# Antibody Fv substitutions against a UPF0033 domain-containing protein

Target, a UPF0033 domain-containing protein: MTHHLQVLGYVCPFPVVEAEKAMANLAPGDELVIDFDCTQATESLPRWAMQHGYRVTAFEQTGDAQWRIRIQKAS

Starting Fv: VH: QVQLVQSGAEVKKPGASVKVSCKAFGYTFTYRVMHWVRQAPGQGLEWVGWIDSEDGFTRYAQKFQGRVTMTRDTSISTAYMELSRLRSDDTAVYYCARLRFNYSFYYDSWGQGTMVTVSS VL: DIQMTQSPSSVSASVGDRVTIACQASQYIYSFLNWYQQRPGKAPQLLIYKASTLASGVPSRFSGSGSGTDFTLTINSLQPEDFATYYCQQNDSLPWTFGGGTKLEIK

Predicted structure:
Amino acid sequence: MTHHLQVLGYVCPFPVVEAEKAMANLAPGDELVIDFDCTQATESLPRWAMQHGYRVTAFEQTGDAQWRIRIQKAS
Amino acid sequence: QVQLVQSGAEVKKPGASVKVSCKAFGYTFTYRVMHWVRQAPGQGLEWVGWIDSEDGFTRYAQKFQGRVTMTRDTSISTAYMELSRLRSDDTAVYYCARLRFNYSFYYDSWGQGTMVTVSS
Amino acid sequence: DIQMTQSPSSVSASVGDRVTIACQASQYIYSFLNWYQQRPGKAPQLLIYKASTLASGVPSRFSGSGSGTDFTLTINSLQPEDFATYYCQQNDSLPWTFGGGTKLEIK
């Protein structure tokens, strides 16, 4: 199951904070897709995912200073 | 220029412990995760574990769980790997490697390696 | 755990040759595959990440391709400094695992 999290306009560290909340409600194997525009989150979201053993399945820039990351909850 | 400088070679007997250091230069040590990878003579590469330099969080490969401890000292930009209850099959070169993310994860800098020899 | 199988285990080639090294994952890993070069007595160095992206400073004679389970490293027009051992590594799932290596030797 794929869950979408929109955190455009959120300053760091709040994209990671919201990602933690969203991930807590997901089942193993579910995917969280995050849209964000805080530049520090391009580093902090992948680092957070790795600490939890989640898989970063995609990362792309979607606009000027806008990104999308796909993270799968570990099964 | 990023550089990782490891402690010197060690010769140990079975049952002993070894602690390898990896001092980081050329970047803010707490901004990156440090991995440890080993290579037995004539063999391939094997992941041992990692430590987050910022908060000290660690994760170890299951085969080393209970025998390996990774720590760091942020005041001197140094990561440590200690391996206990050494066996002859722990003989290997131990590398520290800095993790980077750029659309995927990879090791962008490696220490020179520390040879650990375990012999009777 | 994801097993990475490299082939061949060794290859003899001459300067100027084209060499292809294969790496196969035991499960689908998308494009989460890296290639490292290790010269004798030295630490590994990154060549390629995300299957096909050259690391900074890596000559264009190196290329990577593949996705899913089957990946290839190609070296066009071998140079003397390319004689080394090459490792693939998956970074899709922990524990991250390496292939067994391919030793490229002078003919």

Numbering is sequential along each chain. Binder residues carry VH or VL, and unprefixed residues belong to the target. All structures and binding effects here are computed, not measured.

The site spans a helical face, including P46, R47, M50 and Q51, and strand residues R55 to Q61. At the start, VH CDR1 and CDR2 meet the helix, VH CDR3 reaches both helix and strand, and VL contacts the strand and M50. Each design is compared with the reference, the best design up to that point.

## VH D52T + VH L99A + VL L94R

Predicted affinity after these substitutions is greatly reduced. In the reference, VH D52 forms a salt bridge with R47 and a hydrogen bond to Q51, while VH L99 packs against M50 and VL L94 grazes it. The variant cannot be placed reliably. Losing the charge pair and hydrophobic cover could both contribute.

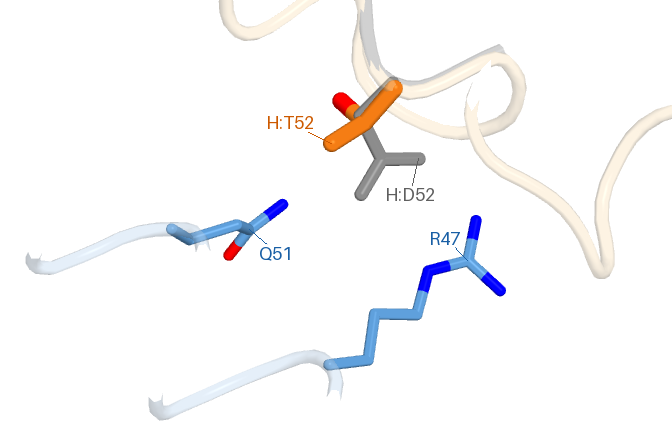
VH D52T overlaid on the reference pose near R47 and Q51, with the old side chain gray, the new one orange and target residues blue. Each close-up shows one of several predicted models, with close polar atoms joined by dashes; only those that persist from model to model count as bonds in the text.

## VH H35Q

The bottom line on VH H35Q is essentially unaffected binding in the model. Histidine only brushes M50 and glutamine makes no lasting contact, so there is probably little to lose. The reference stands.

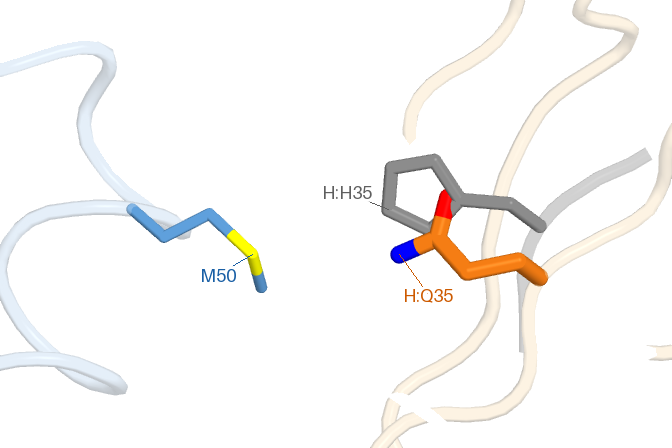
VH H35Q beside M50.

## VH D52G + VH Y103R

This binder is predicted to fall far short of the reference. No dependable pose emerges. Glycine removes the carboxylate that engages R47 and Q51, and arginine replaces a ring lying against F59 and E60 with a flexible, charged group. Either could be responsible.

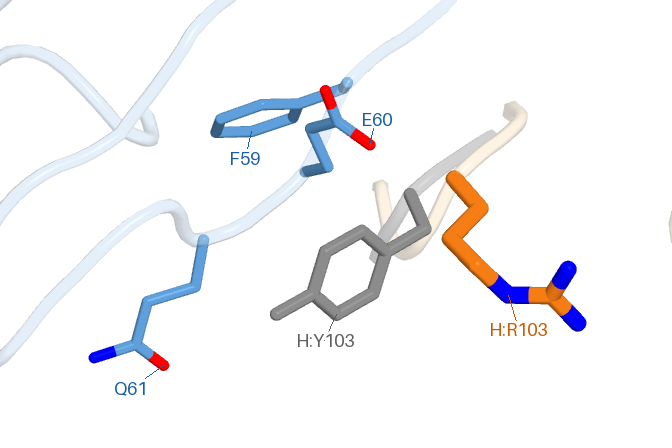
VH Y103R with F59, E60 and Q61.

## VH D52Q + VL L94W

Computed affinity drops sharply with this pair, and the binding geometry is uncertain. Glutamine can hydrogen-bond but lacks the charge to pair with R47, while tryptophan adds bulk where leucine skims M50. Each poor design so far replaces VH D52, which suggests it matters without isolating it.

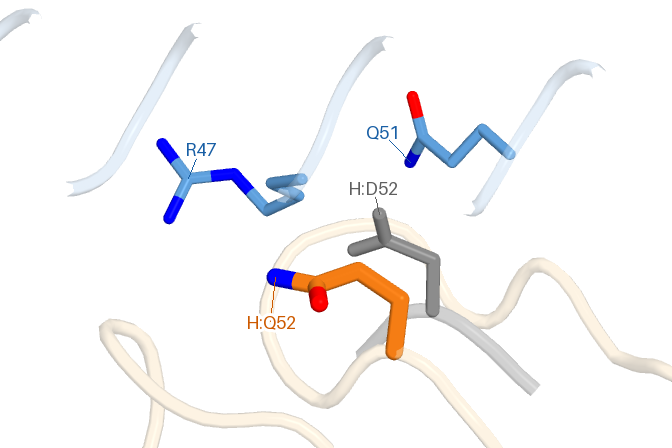
VH D52Q with R47 and Q51.

## VH Y103F + VH F105Y + VL L94F

The net result is improved predicted binding, and this design becomes the reference. VH Y105 keeps the ring's packing against P46 and M50, adds V56, and hydrogen-bonds to the P46 backbone, presumably through its new hydroxyl. VH F103 retains F59 and E60 and reaches Q61. VL F94 settles against M50, which leucine hardly reaches. Aromatic rings suit methionine's polarizable sulfur, though the gain belongs to the three substitutions together.

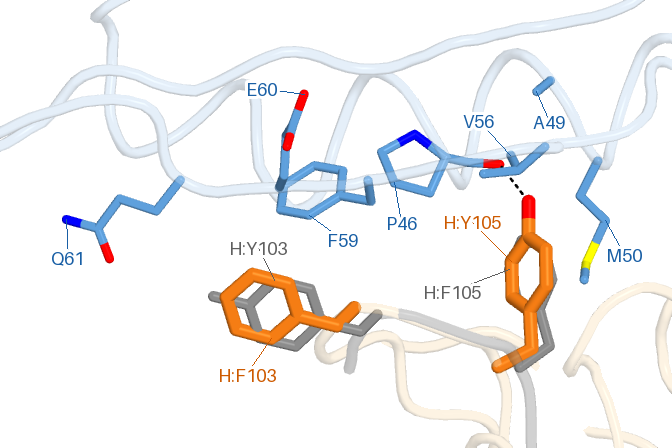
VH F105Y + VH Y103F with P46, M50, V56 and F59 to Q61.

## VH L99I + VH Y105M

This binder is expected to underperform the reference. VH I99 still meets M50, but VH M105 loses the P46 hydrogen bond and packing and only skims M50 and V56. VH F101 trades F59 for E43, R47 and M50, suggesting that the tyrosine helps organize the loop.

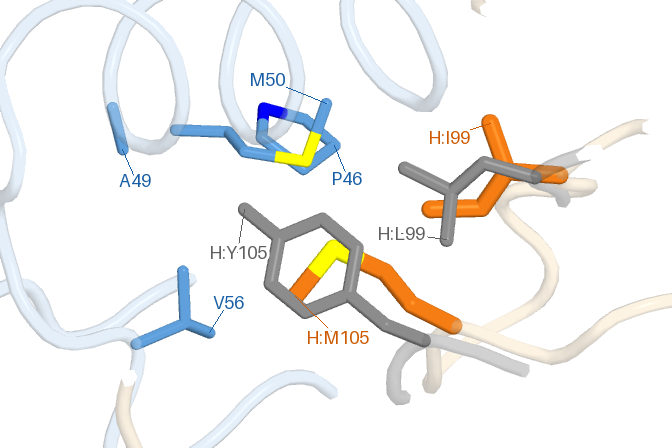
VH L99I + VH Y105M with P46, A49, M50 and V56.

## VH F101P + VH F103H

Modelled affinity is much lower after these substitutions, with no trustworthy pose. In the reference, VH F101 spans P46, V56 and F59, and VH F103 lies along F59 to Q61. Proline removes an aromatic ring and constrains the backbone, while histidine is more polar, so both plausibly disturb this packing.

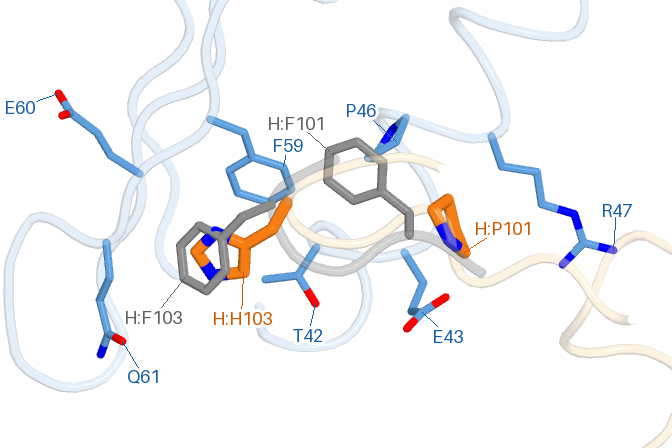
VH F101P + VH F103H near P46, R47 and F59 to Q61.

## VH W50I + VH Y105F

Overall, the prediction for this pair is poorer binding. VH I50 keeps M50 but loses the tryptophan's contact with Q51. VH F105 still packs against P46 and M50 but gives up V56 and the backbone hydrogen bond. Either loss may matter.

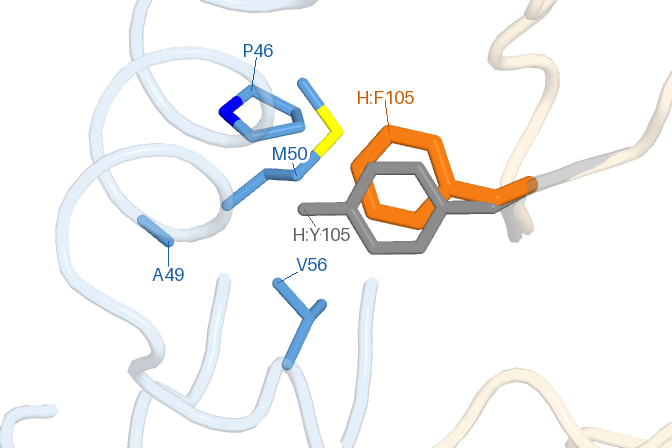
VH Y105F with P46, A49, M50 and V56.

## VH R32Y + VL Y30D

This binder is predicted to outbind the reference and replaces it. VH Y32 exchanges a salt bridge to E43 for faint contact with E43 and R47. VL D30 brushes T57 where tyrosine brushes R55, and VL F32 loses V56. These contacts do not explain the gain.

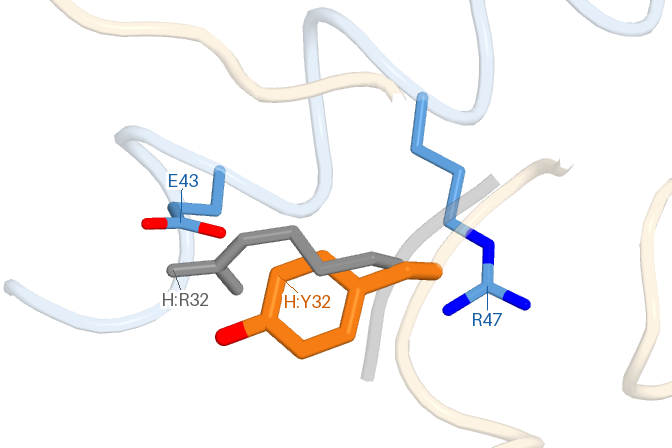
VH R32Y with E43 and R47.

## VH F57K

Predicted affinity improves after VH F57K, which is carried forward. Both side chains lie against Q51, and VH R59 loses its hydrogen bond to the Q51 backbone. Lysine may suit this polar spot better than a hydrophobic ring, but the contacts offer no clear reason.

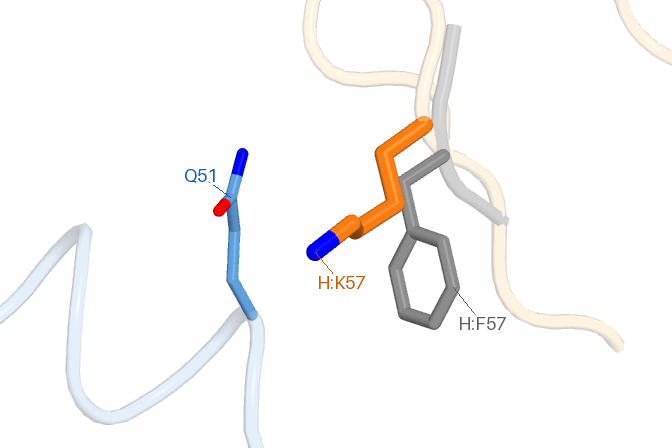
VH F57K beside Q51.

## VH Y31R + VH R59L

On balance, computed binding is about the same, and the reference stands. VH R31 keeps the backbone hydrogen bond to R47 and adds a salt bridge with E43. VH L59 drops the arginine's marginal contacts with M50, H52 and G53. An added charge pair need not bring a net gain.

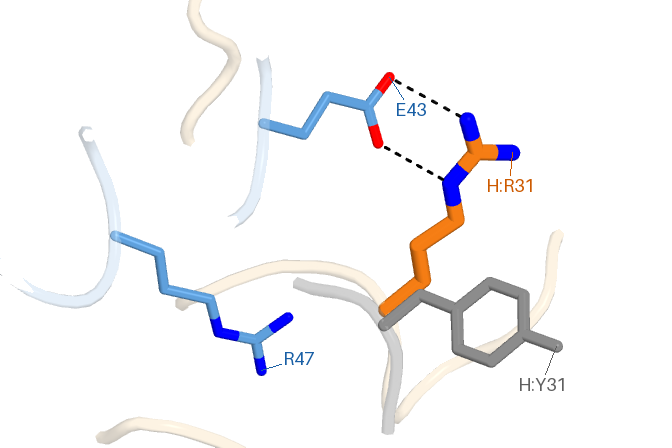
VH Y31R with E43 and R47.

## VH T30V + VH Y31L + VH Y105R

This binder trails the reference by a wide margin in the prediction. VH L31 preserves its backbone hydrogen bond to R47, but VH V30 does not. VH R105 loses P46 and M50 and merely grazes V56. VH F101 shifts from V56 and F59 toward the helix, and VL D92 loses a backbone hydrogen bond to R55. A charge probably fits poorly in the tyrosine's largely nonpolar niche.

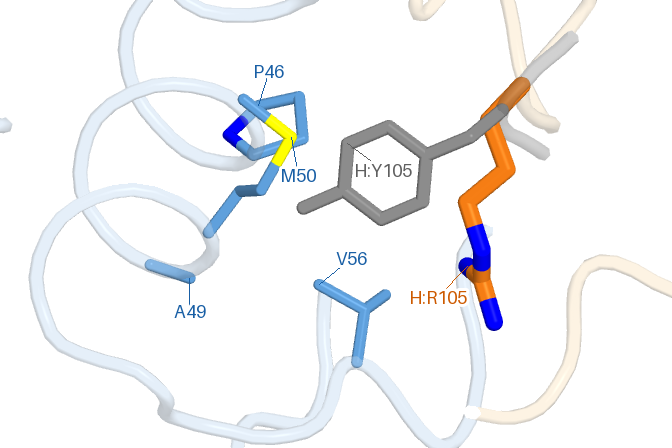
VH Y105R with P46, A49, M50 and V56.

## VH Y32N + VH W50L

Expected affinity falls steeply with this pair. VH N32 keeps a slight touch on R47 but none on E43, and VH L50 holds M50 but loses Q51. New packing by VH D52 against Q51, and by VH R59 and VL F94 against G53, does not compensate. Like isoleucine, leucine may be too small to replace the indole.

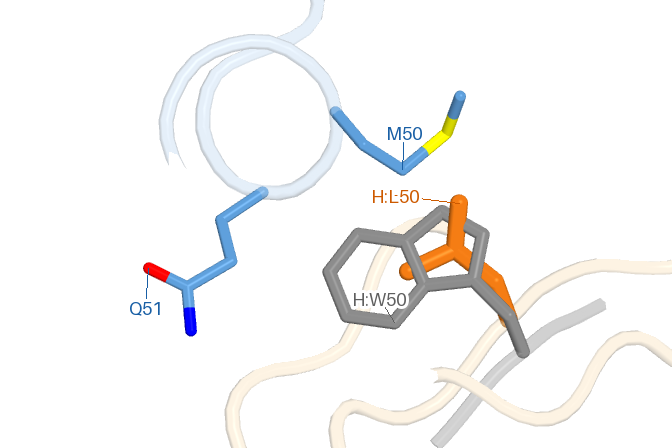
VH W50L with M50 and Q51.

## VH K57F + VH F101P

The upshot is far poorer predicted binding, without a reliable pose. VH K57F undoes an earlier gain beside Q51, but previous designs dock with phenylalanine there. That points to VH F101P, which removes the ring spanning P46, V56 and F59, as the likelier main cause.

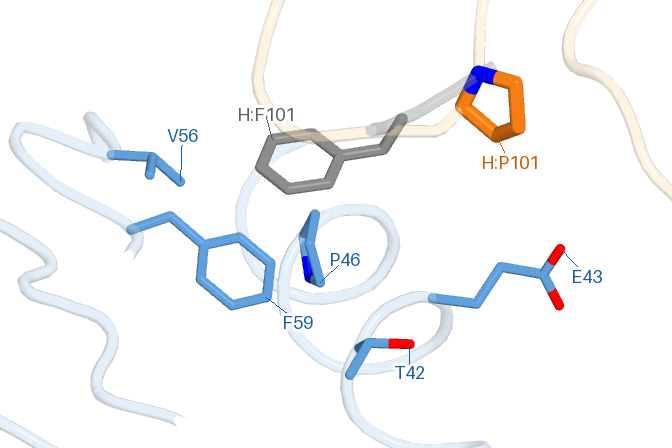
VH F101P with T42, E43, P46, V56 and F59.

## VH Y32R + VH V33I

This binder is computed to outperform the reference and takes its place. VH R32 returns without its original salt bridge, only brushing R47. VH I33 packs against R47 and M50 as valine does, while VH H35 and VL W96 gain packing against M50. The extra carbon may tighten that pocket, though the two substitutions are not tested separately.

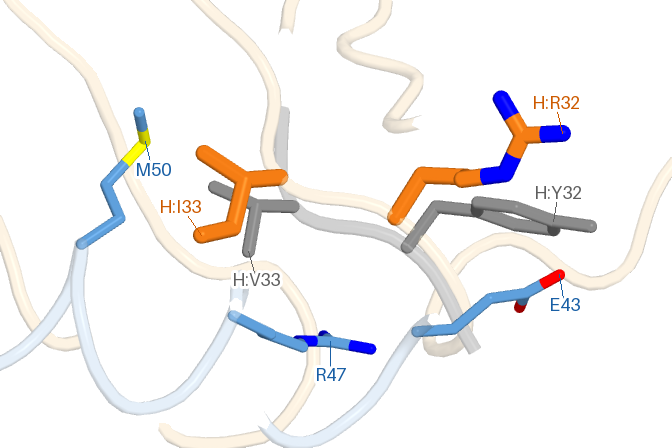
VH Y32R + VH V33I with E43, R47 and M50.

## VH D52G + VH F101G + VH F103G

Predicted affinity is severely reduced, and no convincing pose is found. The glycines strip away the polar contacts to R47 and Q51 and the rings covering P46, V56, F59 and E60. They probably loosen both loops as well.

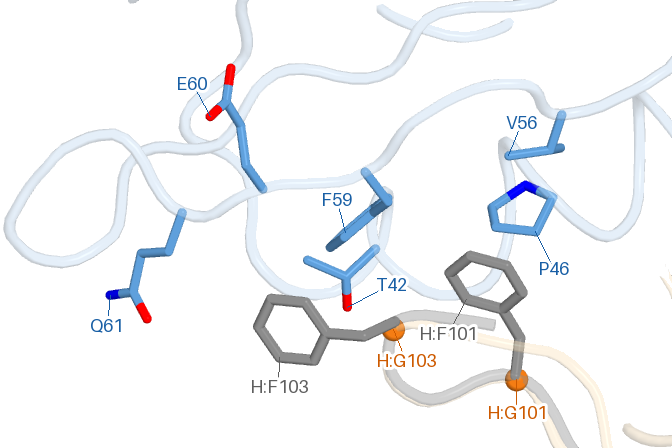
VH F101G + VH F103G overlaid on the reference pose near P46, V56 and F59 to Q61.

## The best design and what the target favors

The best design carries VH V33I + VH F57K + VH Y103F + VH F105Y + VL Y30D + VL L94F. It is predicted to bind far better than the start, with a confidently modelled interface.

Final Fv: VH: QVQLVQSGAEVKKPGASVKVSCKAFGYTFTYRIMHWVRQAPGQGLEWVGWIDSEDGKTRYAQKFQGRVTMTRDTSISTAYMELSRLRSDDTAVYYCARLRFNFSYYYDSWGQGTMVTVSS VL: DIQMTQSPSSVSASVGDRVTIACQASQYIDSFLNWYQQRPGKAPQLLIYKASTLASGVPSRFSGSGSGTDFTLTINSLQPEDFATYYCQQNDSFPWTFGGGTKLEIK

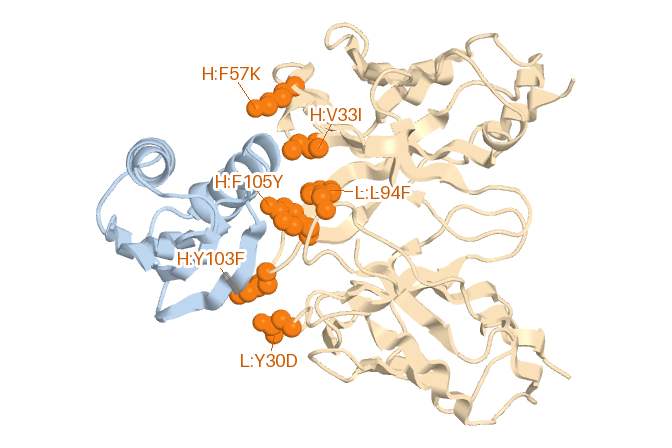
The final complex, with the target pale blue, the binder pale orange and side chains that differ from the start as orange spheres.

The predictions favor a largely hydrophobic enclosure for M50, built from VH I33, VH H35, VH W50, VH L99, VH Y105, VL F94 and VL W96. Tyrosine suits VH 105 because it can both pack and hydrogen-bond to the P46 backbone. Phenylalanines at VH 101 and VH 103 extend the packing onto the strand.

Around this core, the favored design pairs acids with the target's arginines: VH D52 with R47, and VL D92 with R55. VH T30 and VH Y31 add backbone hydrogen bonds to R47, while VH D52 and VH D55 hydrogen-bond to Q51. Lysine is preferred over phenylalanine at VH 57, and in the final model it bonds to the Q51 backbone.

The predictions argue against neutralizing VH D52, shrinking VH W50, placing proline or glycine at VH 101, or putting methionine or arginine at VH 105. Each of these cautions comes from designs with several substitutions.